Minibinder design against a Chondromyces CSD domain-containing protein

The site on this cold-shock domain (CSD) posed a mixed chemical problem. Aromatic and aliphatic side chains lay exposed on its strands, bordered by both acidic and basic residues, so a binder had to cover a greasy surface while accommodating charges of either sign.

Target sequence, possibly one domain of the protein: MATGTVFYFSKDKGMGVIKQDGDDAQVRVLAADIEEPETKHLITGQKVEFEVSAGAEALRALNVRVV

Starting binder, 94 residues: SKFERILDKMIERAESEEQKEALEFLLLFIDAVENGELSREQAREFAKFARQQFSEKNIRRMIEIAEFFRKEMEKEGLPGAKKVKEFIEFLRQQ

Co-folded model of the target and the binder:
Amino acid sequence: MATGTVFYFSKDKGMGVIKQDGDDAQVRVLAADIEEPETKHLITGQKVEFEVSAGAEALRALNVRVV
Amino acid sequence: SKFERILDKMIERAESEEQKEALEFLLLFIDAVENGELSREQAREFAKFARQQFSEKNIRRMIEIAEFFRKEMEKEGLPGAKKVKEFIEFLRQQ
Repeated sequence: MATGTVFYFSKDKGMGVIKQDGDDAQVRVLAADIEEPETKHLITGQKVEFEVSAGAEALRALNVRVV
Repeated sequence: SKFERILDKMIERAESEEQKEALEFLLLFIDAVENGELSREQAREFAKFARQQFSEKNIRRMIEIAEFFRKEMEKEGLPGAKKVKEFIEFLRQQ
């Protein structure tokens, strides 16, 4: 379980980037991996919890929840 | 925009998942440029992500595409050209 802050999210493209807390690493987020019943997008500055997974090259955030 | 459509086509024809990820990231950056005012620091953060995550081959590809977009934006007087230029500068720096 990791935490971070949304750096940028595009509702139109269904993807964004999260800056991890306590780490310089950033992770990708896809709308499909947002675990909110009413919201499939994020807003810059939102604090989130997520699981970090490996993509082909870039890290990915899974099971993303706003906290 | 025509830049996003070009990237969509390139993503559709990507030869690997690694290439697709890099192109999708560039698409996200272009979206940010076109849909909001990015600060110089925000452009730096996008470049930092790319340098941390993608191979040198894909970084070079991003620079090539971004340079083409920057030139087209400048030719048309579009405001995003400066931010794309800054992104390219940061990708080339350590």

All structures and outcomes here were computed, and none came from an assay. Each candidate was made from the working design, the best so far, and compared with it. Replacements were carried forward only where stated.

Candidate 1. E4D with L28N was predicted to compromise binding severely. Binder Glu4, in helix 1, had formed a salt bridge with target Lys13, while Leu28, in helix 2, had rested against target Tyr8, Met15 and Gly16. The variant could not be placed reliably on the target, so its contacts were unknown. Burying a polar amide on that greasy patch was a plausible cause, though the pair did not isolate it.

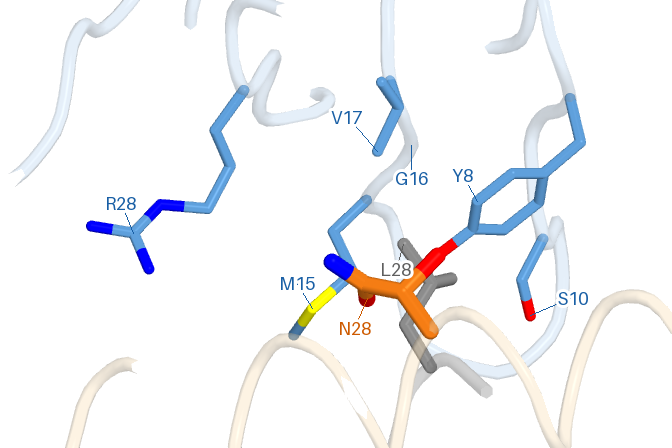
L28N near target Tyr8, Met15 and Gly16, with the old side chain gray, the new one orange and target residues blue. Only one of the repeated predictions is pictured each time, with dashes for its possible hydrogen bonds; the text goes by what most predictions agree on, which may be fewer bonds.

Candidate 2. The L27V and E45K variant looked like a much worse binder in the model. Val27 kept the leucine's contacts with target Lys13 and Met15. In helix 3, Lys45 still touched target Phe7 but lost the glutamate's salt bridge to Lys19 and hydrogen bond to Gln26, and some binder backbone-mediated contacts with the target's Glu57 and Leu59 also lapsed. Repulsion from Lys19 may have contributed, but the smaller valine could not be cleared.

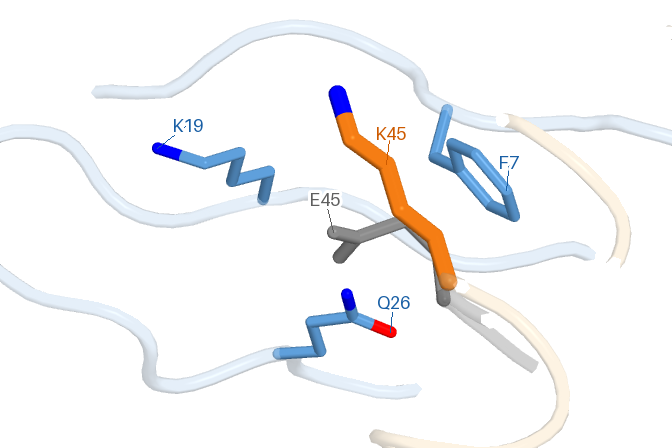
E45K with target Phe7, Lys19 and Gln26.

Candidate 3. Modelled in complex with the target, Q52R seemed no different as a binder. Gln52, in helix 3, had only grazed target Asp24, Ala25 and Gln26. Arginine formed a salt bridge with Asp24 and a hydrogen bond to its backbone. Such pairing may barely repay the cost of displacing water and restraining a long side chain.

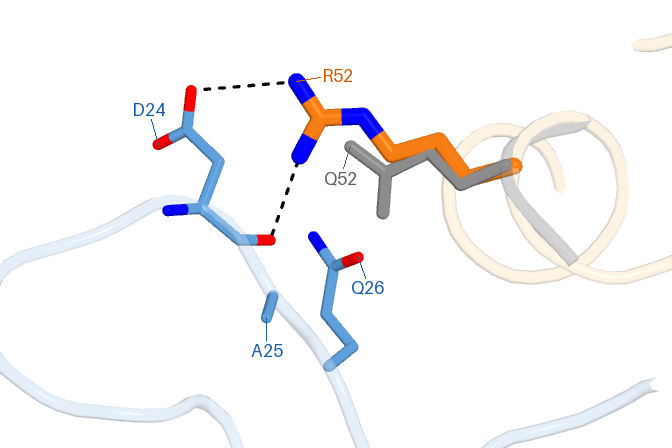
Q52R with target Asp24, Ala25 and Gln26.

Candidate 4. Following F49A and S55H, the binder was expected to hold the target less tightly. Phe49, in helix 3, had covered target Val17, Gln26, Val27 and Ala58, whereas alanine reached only Gln26. In the following loop, His55 lost the serine's hydrogen bonds to target Glu57. Either the lost nonpolar bulk or the lost polar anchor could have been responsible.

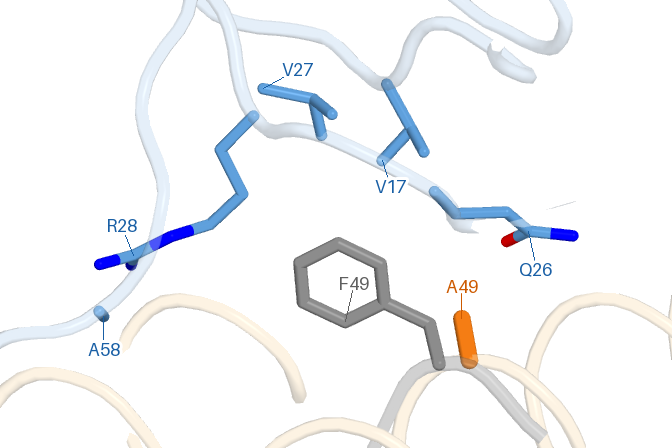
F49A with target Val17, Gln26, Val27 and Ala58.

Candidate 5. For D8E with Q53M, the predicted call was enhanced binding. In helix 1, Glu8 reached a salt bridge with target Lys13 that the shorter aspartate had not made. In helix 3, Met53 gave up the glutamine's hydrogen bond to the target Leu59 backbone, kept Ala58, and spread across Val17, Gln26 and Val27. Better charge pairing and wider nonpolar coverage were both credible explanations. Both replacements entered the working design.

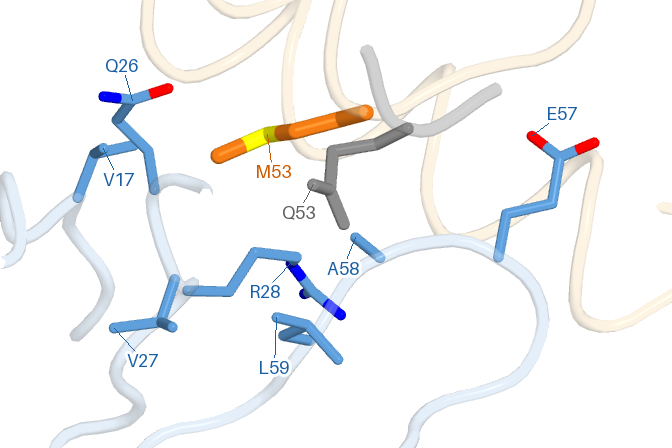
Q53M with target Val17, Gln26, Val27, Ala58 and Leu59.

Candidate 6. E18A was predicted to improve binding. Glu18, in helix 2, had lain against target Ala56 and Glu57, and alanine touched only Glu57. Binder Met53 also shifted from target Val17 and Val27 toward Arg28. Since the contact at position 18 shrank, the gain probably came from removing a negative charge beside Glu57, perhaps helped by alanine's preference for helices. E18A was carried forward.

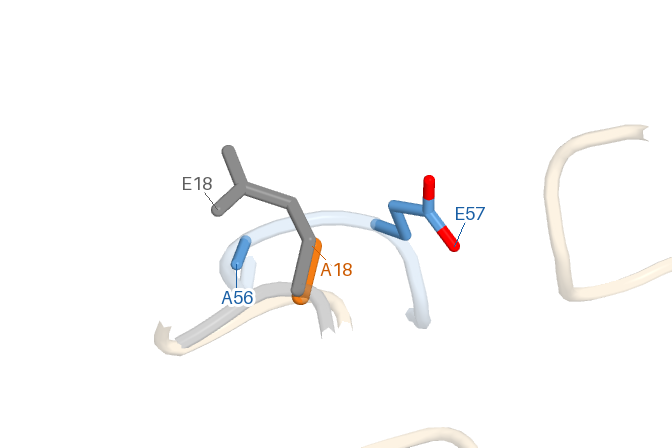
E18A with target Ala56 and Glu57.

Candidate 7. The E21P variant looked like a far worse binder in the prediction. Glu21, in helix 2, had hydrogen-bonded to the backbone of target Ala56, Glu57 and Ala58. Proline touched Arg28 and Glu57 but made none of those bonds, and binder Ala18 lost contact with Glu57. The carboxylate had probably anchored this target loop, although proline may also have distorted the helix.

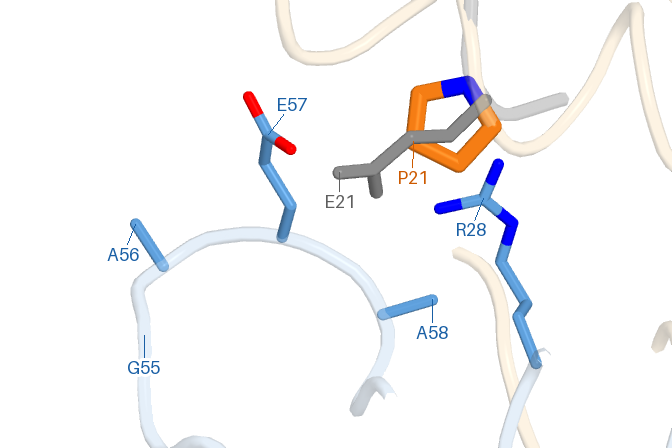
E21P with target Arg28 and the Gly55 to Ala58 loop.

Candidate 8. The modelled K48R complex suggested no change in binding. Lys48, in helix 3, had no lasting partner in the working design at this stage. Arginine brought its positive charge near target Lys19, apparently at little cost, perhaps because water screened the two.

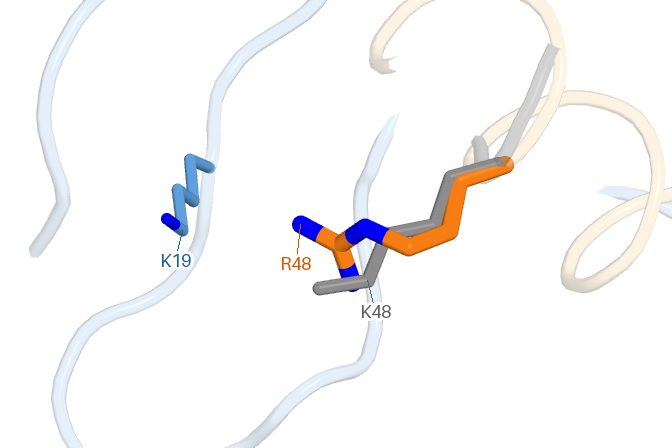
K48R with target Lys19.

Candidate 9. Following F49M, the binder was expected to bind about as tightly as before. Phe49 now lay against target Phe7, Lys19 and Gln26. Methionine kept those contacts and added Val17, while binder Glu45 regained its salt bridge to Lys19. A large, flexible nonpolar side chain could apparently stand in for the ring, though the extra contacts brought no advantage.

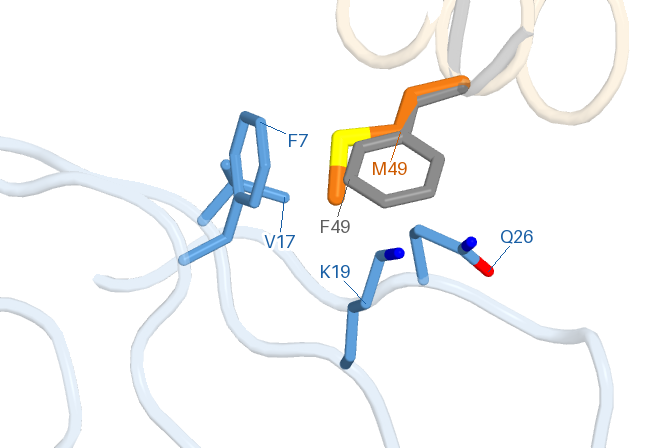
F49M with target Phe7, Val17, Lys19 and Gln26.

Candidate 10. For E86Q, the predicted call was no effect on binding. Position 86, in helix 5, stayed clear of the target as either residue, which probably made its charge unimportant. A salt bridge appeared between binder Glu21 and target Arg28 without altering the outcome.

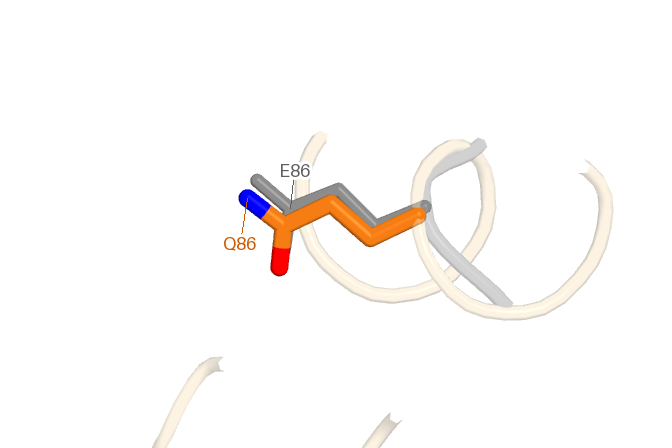
E86Q, with no target residue near enough to draw.

Candidate 11. E4D alone was predicted to leave binding untouched. The shorter aspartate kept the salt bridge to target Lys13, so either acid seemed adequate. This pointed to L28N as the cause of the loss in candidate 1, with the caveat that binder Glu8 had since joined in pairing with Lys13.

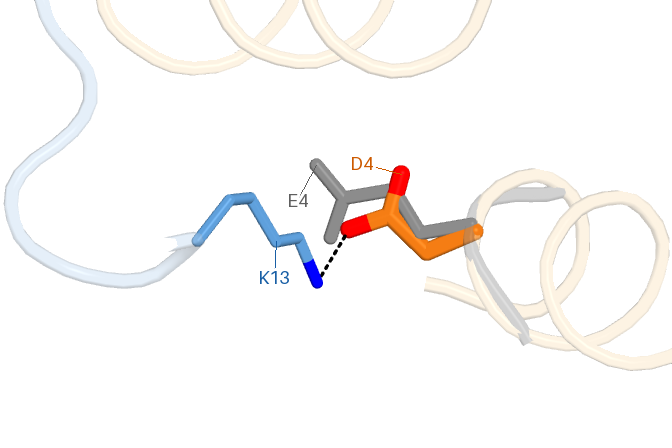
E4D with target Lys13.

Candidate 12. The Q52N variant looked like a better binder in the model. Gln52 had by now formed a hydrogen bond to target Gln26. Asparagine kept it and added one to Asp24, and binder Lys48 recovered its salt bridge to Asp24. The short amide may have bridged these residues with less freedom to lose than glutamine or the arginine tried earlier. Q52N joined the working design.

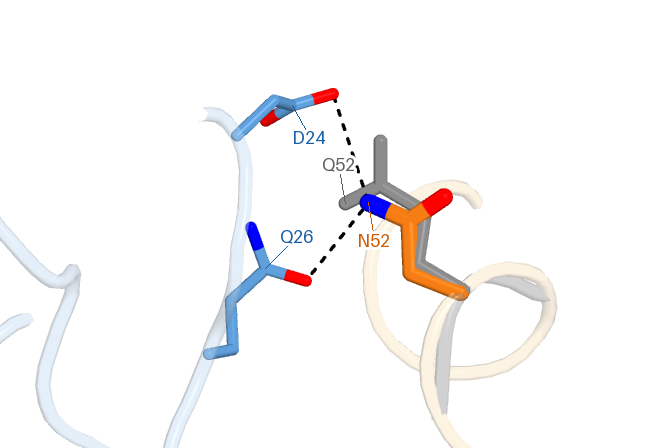
Q52N with target Asp24 and Gln26.

Candidate 13. With K9E and K48R, the modelled binder seemed neither stronger nor weaker. Position 9, in helix 1, did not engage the target with either charge. Arg48 preserved the lysine's salt bridge to target Asp24, leaving the interface chemistry much the same.

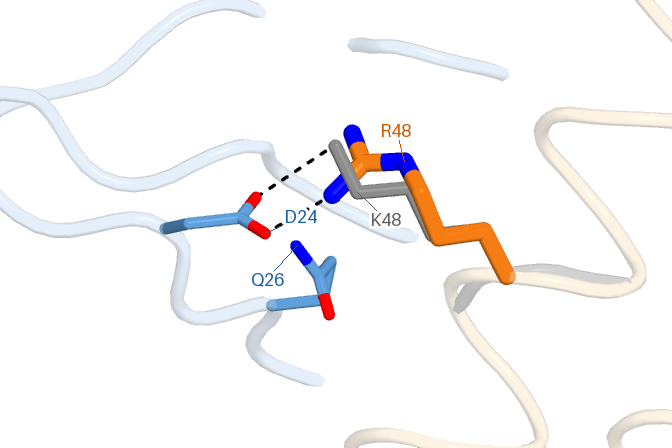
K48R with target Asp24 and Gln26.

Candidate 14. Following E21K and F49R, the binder was expected to bind far less tightly. Lys21 lost the glutamate's hydrogen bonds to the target loop backbone and sat near target Arg28. Arg49 kept the ring's neighbours and hydrogen-bonded to target Gln26, but lay close to Lys19. Each replacement set one positive charge beside another, so their shares of the loss could not be separated.

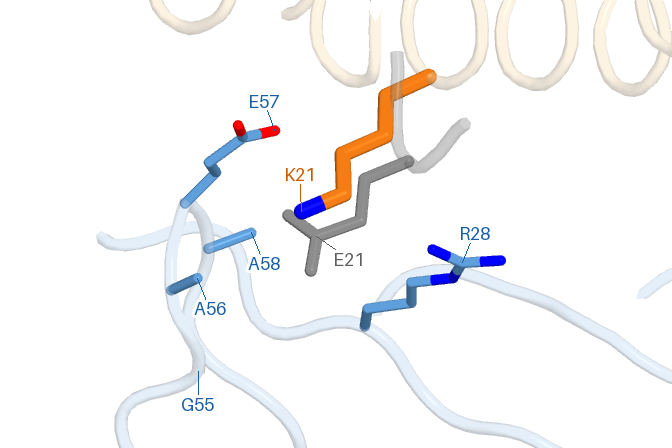
E21K with target Arg28 and the Gly55 to Ala58 loop.

Candidate 15. For Q42E with G77N, the predicted call was unchanged binding. Position 42, in helix 3, only brushed target Phe7 as either amide or acid, and loop position 77 remained off the interface. Both were probably too peripheral to matter.

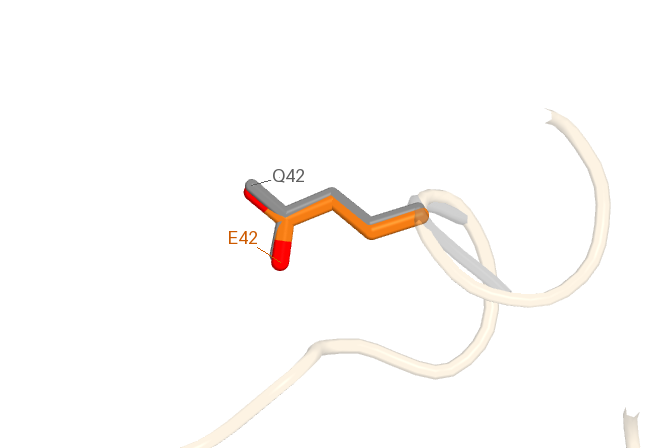
Q42E, with no target residue near enough to draw.

Candidate 16. E17F with D31A, both in helix 2, was predicted to compromise binding heavily. Phe17 touched target Ala56, as the glutamate had. Ala31 rested against target Lys13 but lost the aspartate's hydrogen bonds to Tyr8 and Ser10. Losing those hydroxyl partners seemed the likelier cause, despite relief from the nearby negative charge of target Asp12, but Phe17 was never tried alone.

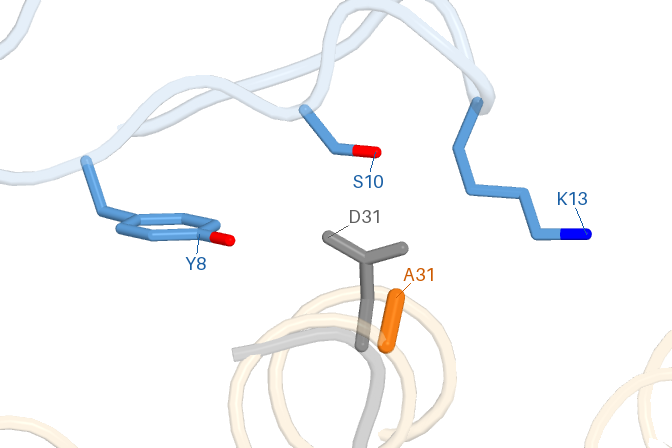
D31A with target Tyr8, Ser10 and Lys13.

Candidate 17. The E4D and K48Q variant looked neither better nor worse as a predicted binder. Asp4 again paired with target Lys13, while neutral Gln48 gave up the salt bridge to target Asp24. That bridge therefore appeared dispensable, consistent with the indifference to arginine at this position.

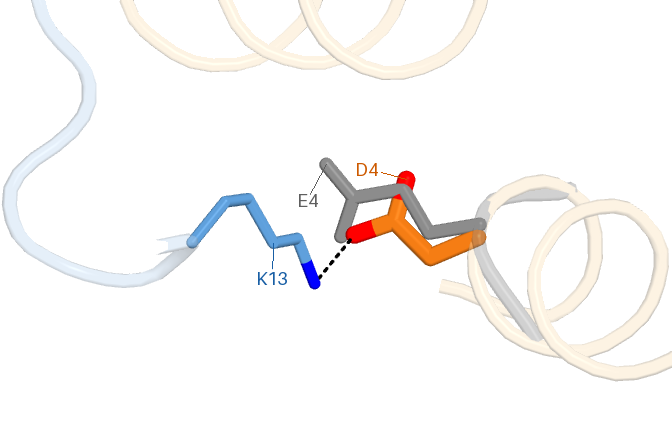
E4D with target Lys13.

Candidate 18. Modelled with both K48R and F49M, the binder seemed no different in strength. Arg48 paired with target Asp24 while lying near Lys19, and Met49 again added Val17 to the ring's contacts. Replacements that had been neutral separately stayed neutral together.

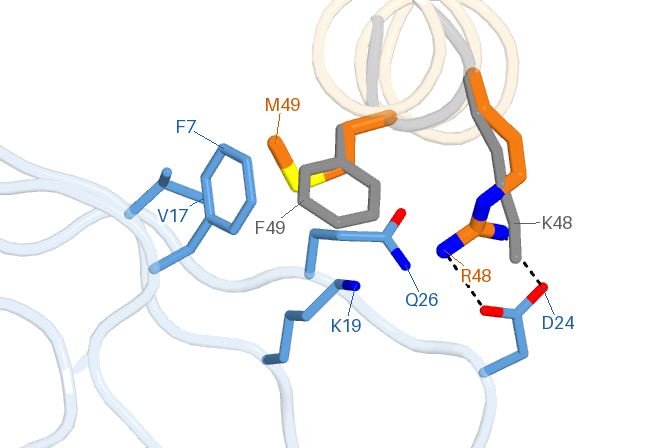
F49M and K48R with target Phe7, Val17, Lys19, Asp24 and Gln26.

Candidate 19. Following E24A and F49L, the binder was expected to bind much less tightly. Ala24, in helix 2, still touched target Met15 but lost the salt bridge to Arg28. Leu49 kept contact with target Phe7, Lys19 and Gln26, while binder Asn52 lost its hydrogen bond to Gln26. Because methionine had been tolerated at 49, the missing acid was the stronger suspect, although branched leucine might also have fitted poorly.

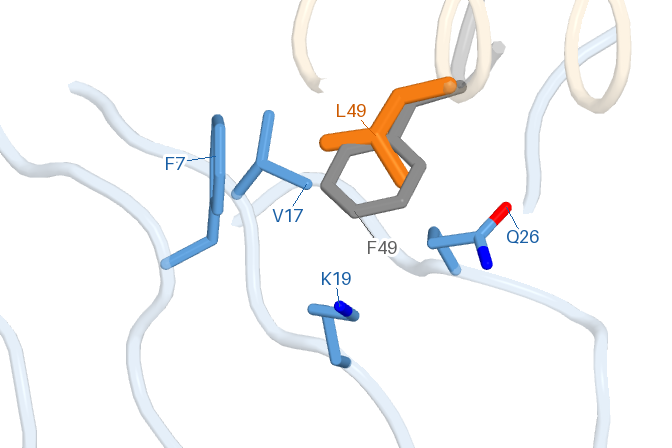
F49L with target Phe7, Val17, Lys19 and Gln26.

The best design overall was candidate 12, carrying D8E, E18A, Q52N and Q53M. It was predicted to bind far better than the starting design, with a confidently modelled interface.

Final sequence: SKFERILEKMIERAESEAQKEALEFLLLFIDAVENGELSREQAREFAKFARNMFSEKNIRRMIEIAEFFRKEMEKEGLPGAKKVKEFIEFLRQQ

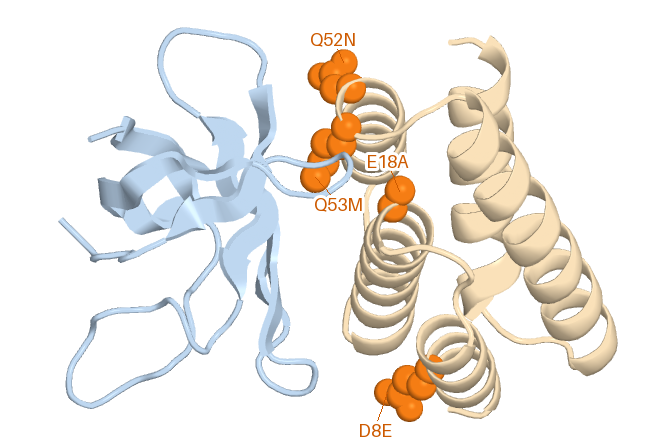
The final complex, with the target pale blue, the binder pale orange and side chains that differ from the start shown as orange spheres.

The predictions favored a nonpolar centre, with binder Leu28 over target Tyr8, Met15 and Val17, and phenylalanine or methionine at 49 against target Phe7. Binder Phe25, Ala32 and Phe46 also covered this face but were never varied. Met53 beside target Ala58 and Glu8 beside target Lys13 were favored as a pair.

Around that centre, the predictions favored acids with specific partners: binder Glu21 for the backbone of target Ala56 to Ala58, Glu24 for target Arg28, and Asp31 for target Tyr8 and Ser10. Only position 21 was changed alone, so the case for the others was less direct. Small, uncharged Ala18 suited the spot beside target Glu57, and the short amide of Asn52 suited target Asp24 and Gln26. Position 4 accepted either acid, and positions 9, 42, 48, 77 and 86 tolerated what was tried.

The predictions argued against proline at binder position 21 and, from paired replacements only, against a polar residue at 28, alanine at 49, losing Ser55, and positive charges facing target Arg28 or Lys19 from 21, 45 or 49. Added contacts or a new salt bridge did not by themselves guarantee better predicted binding.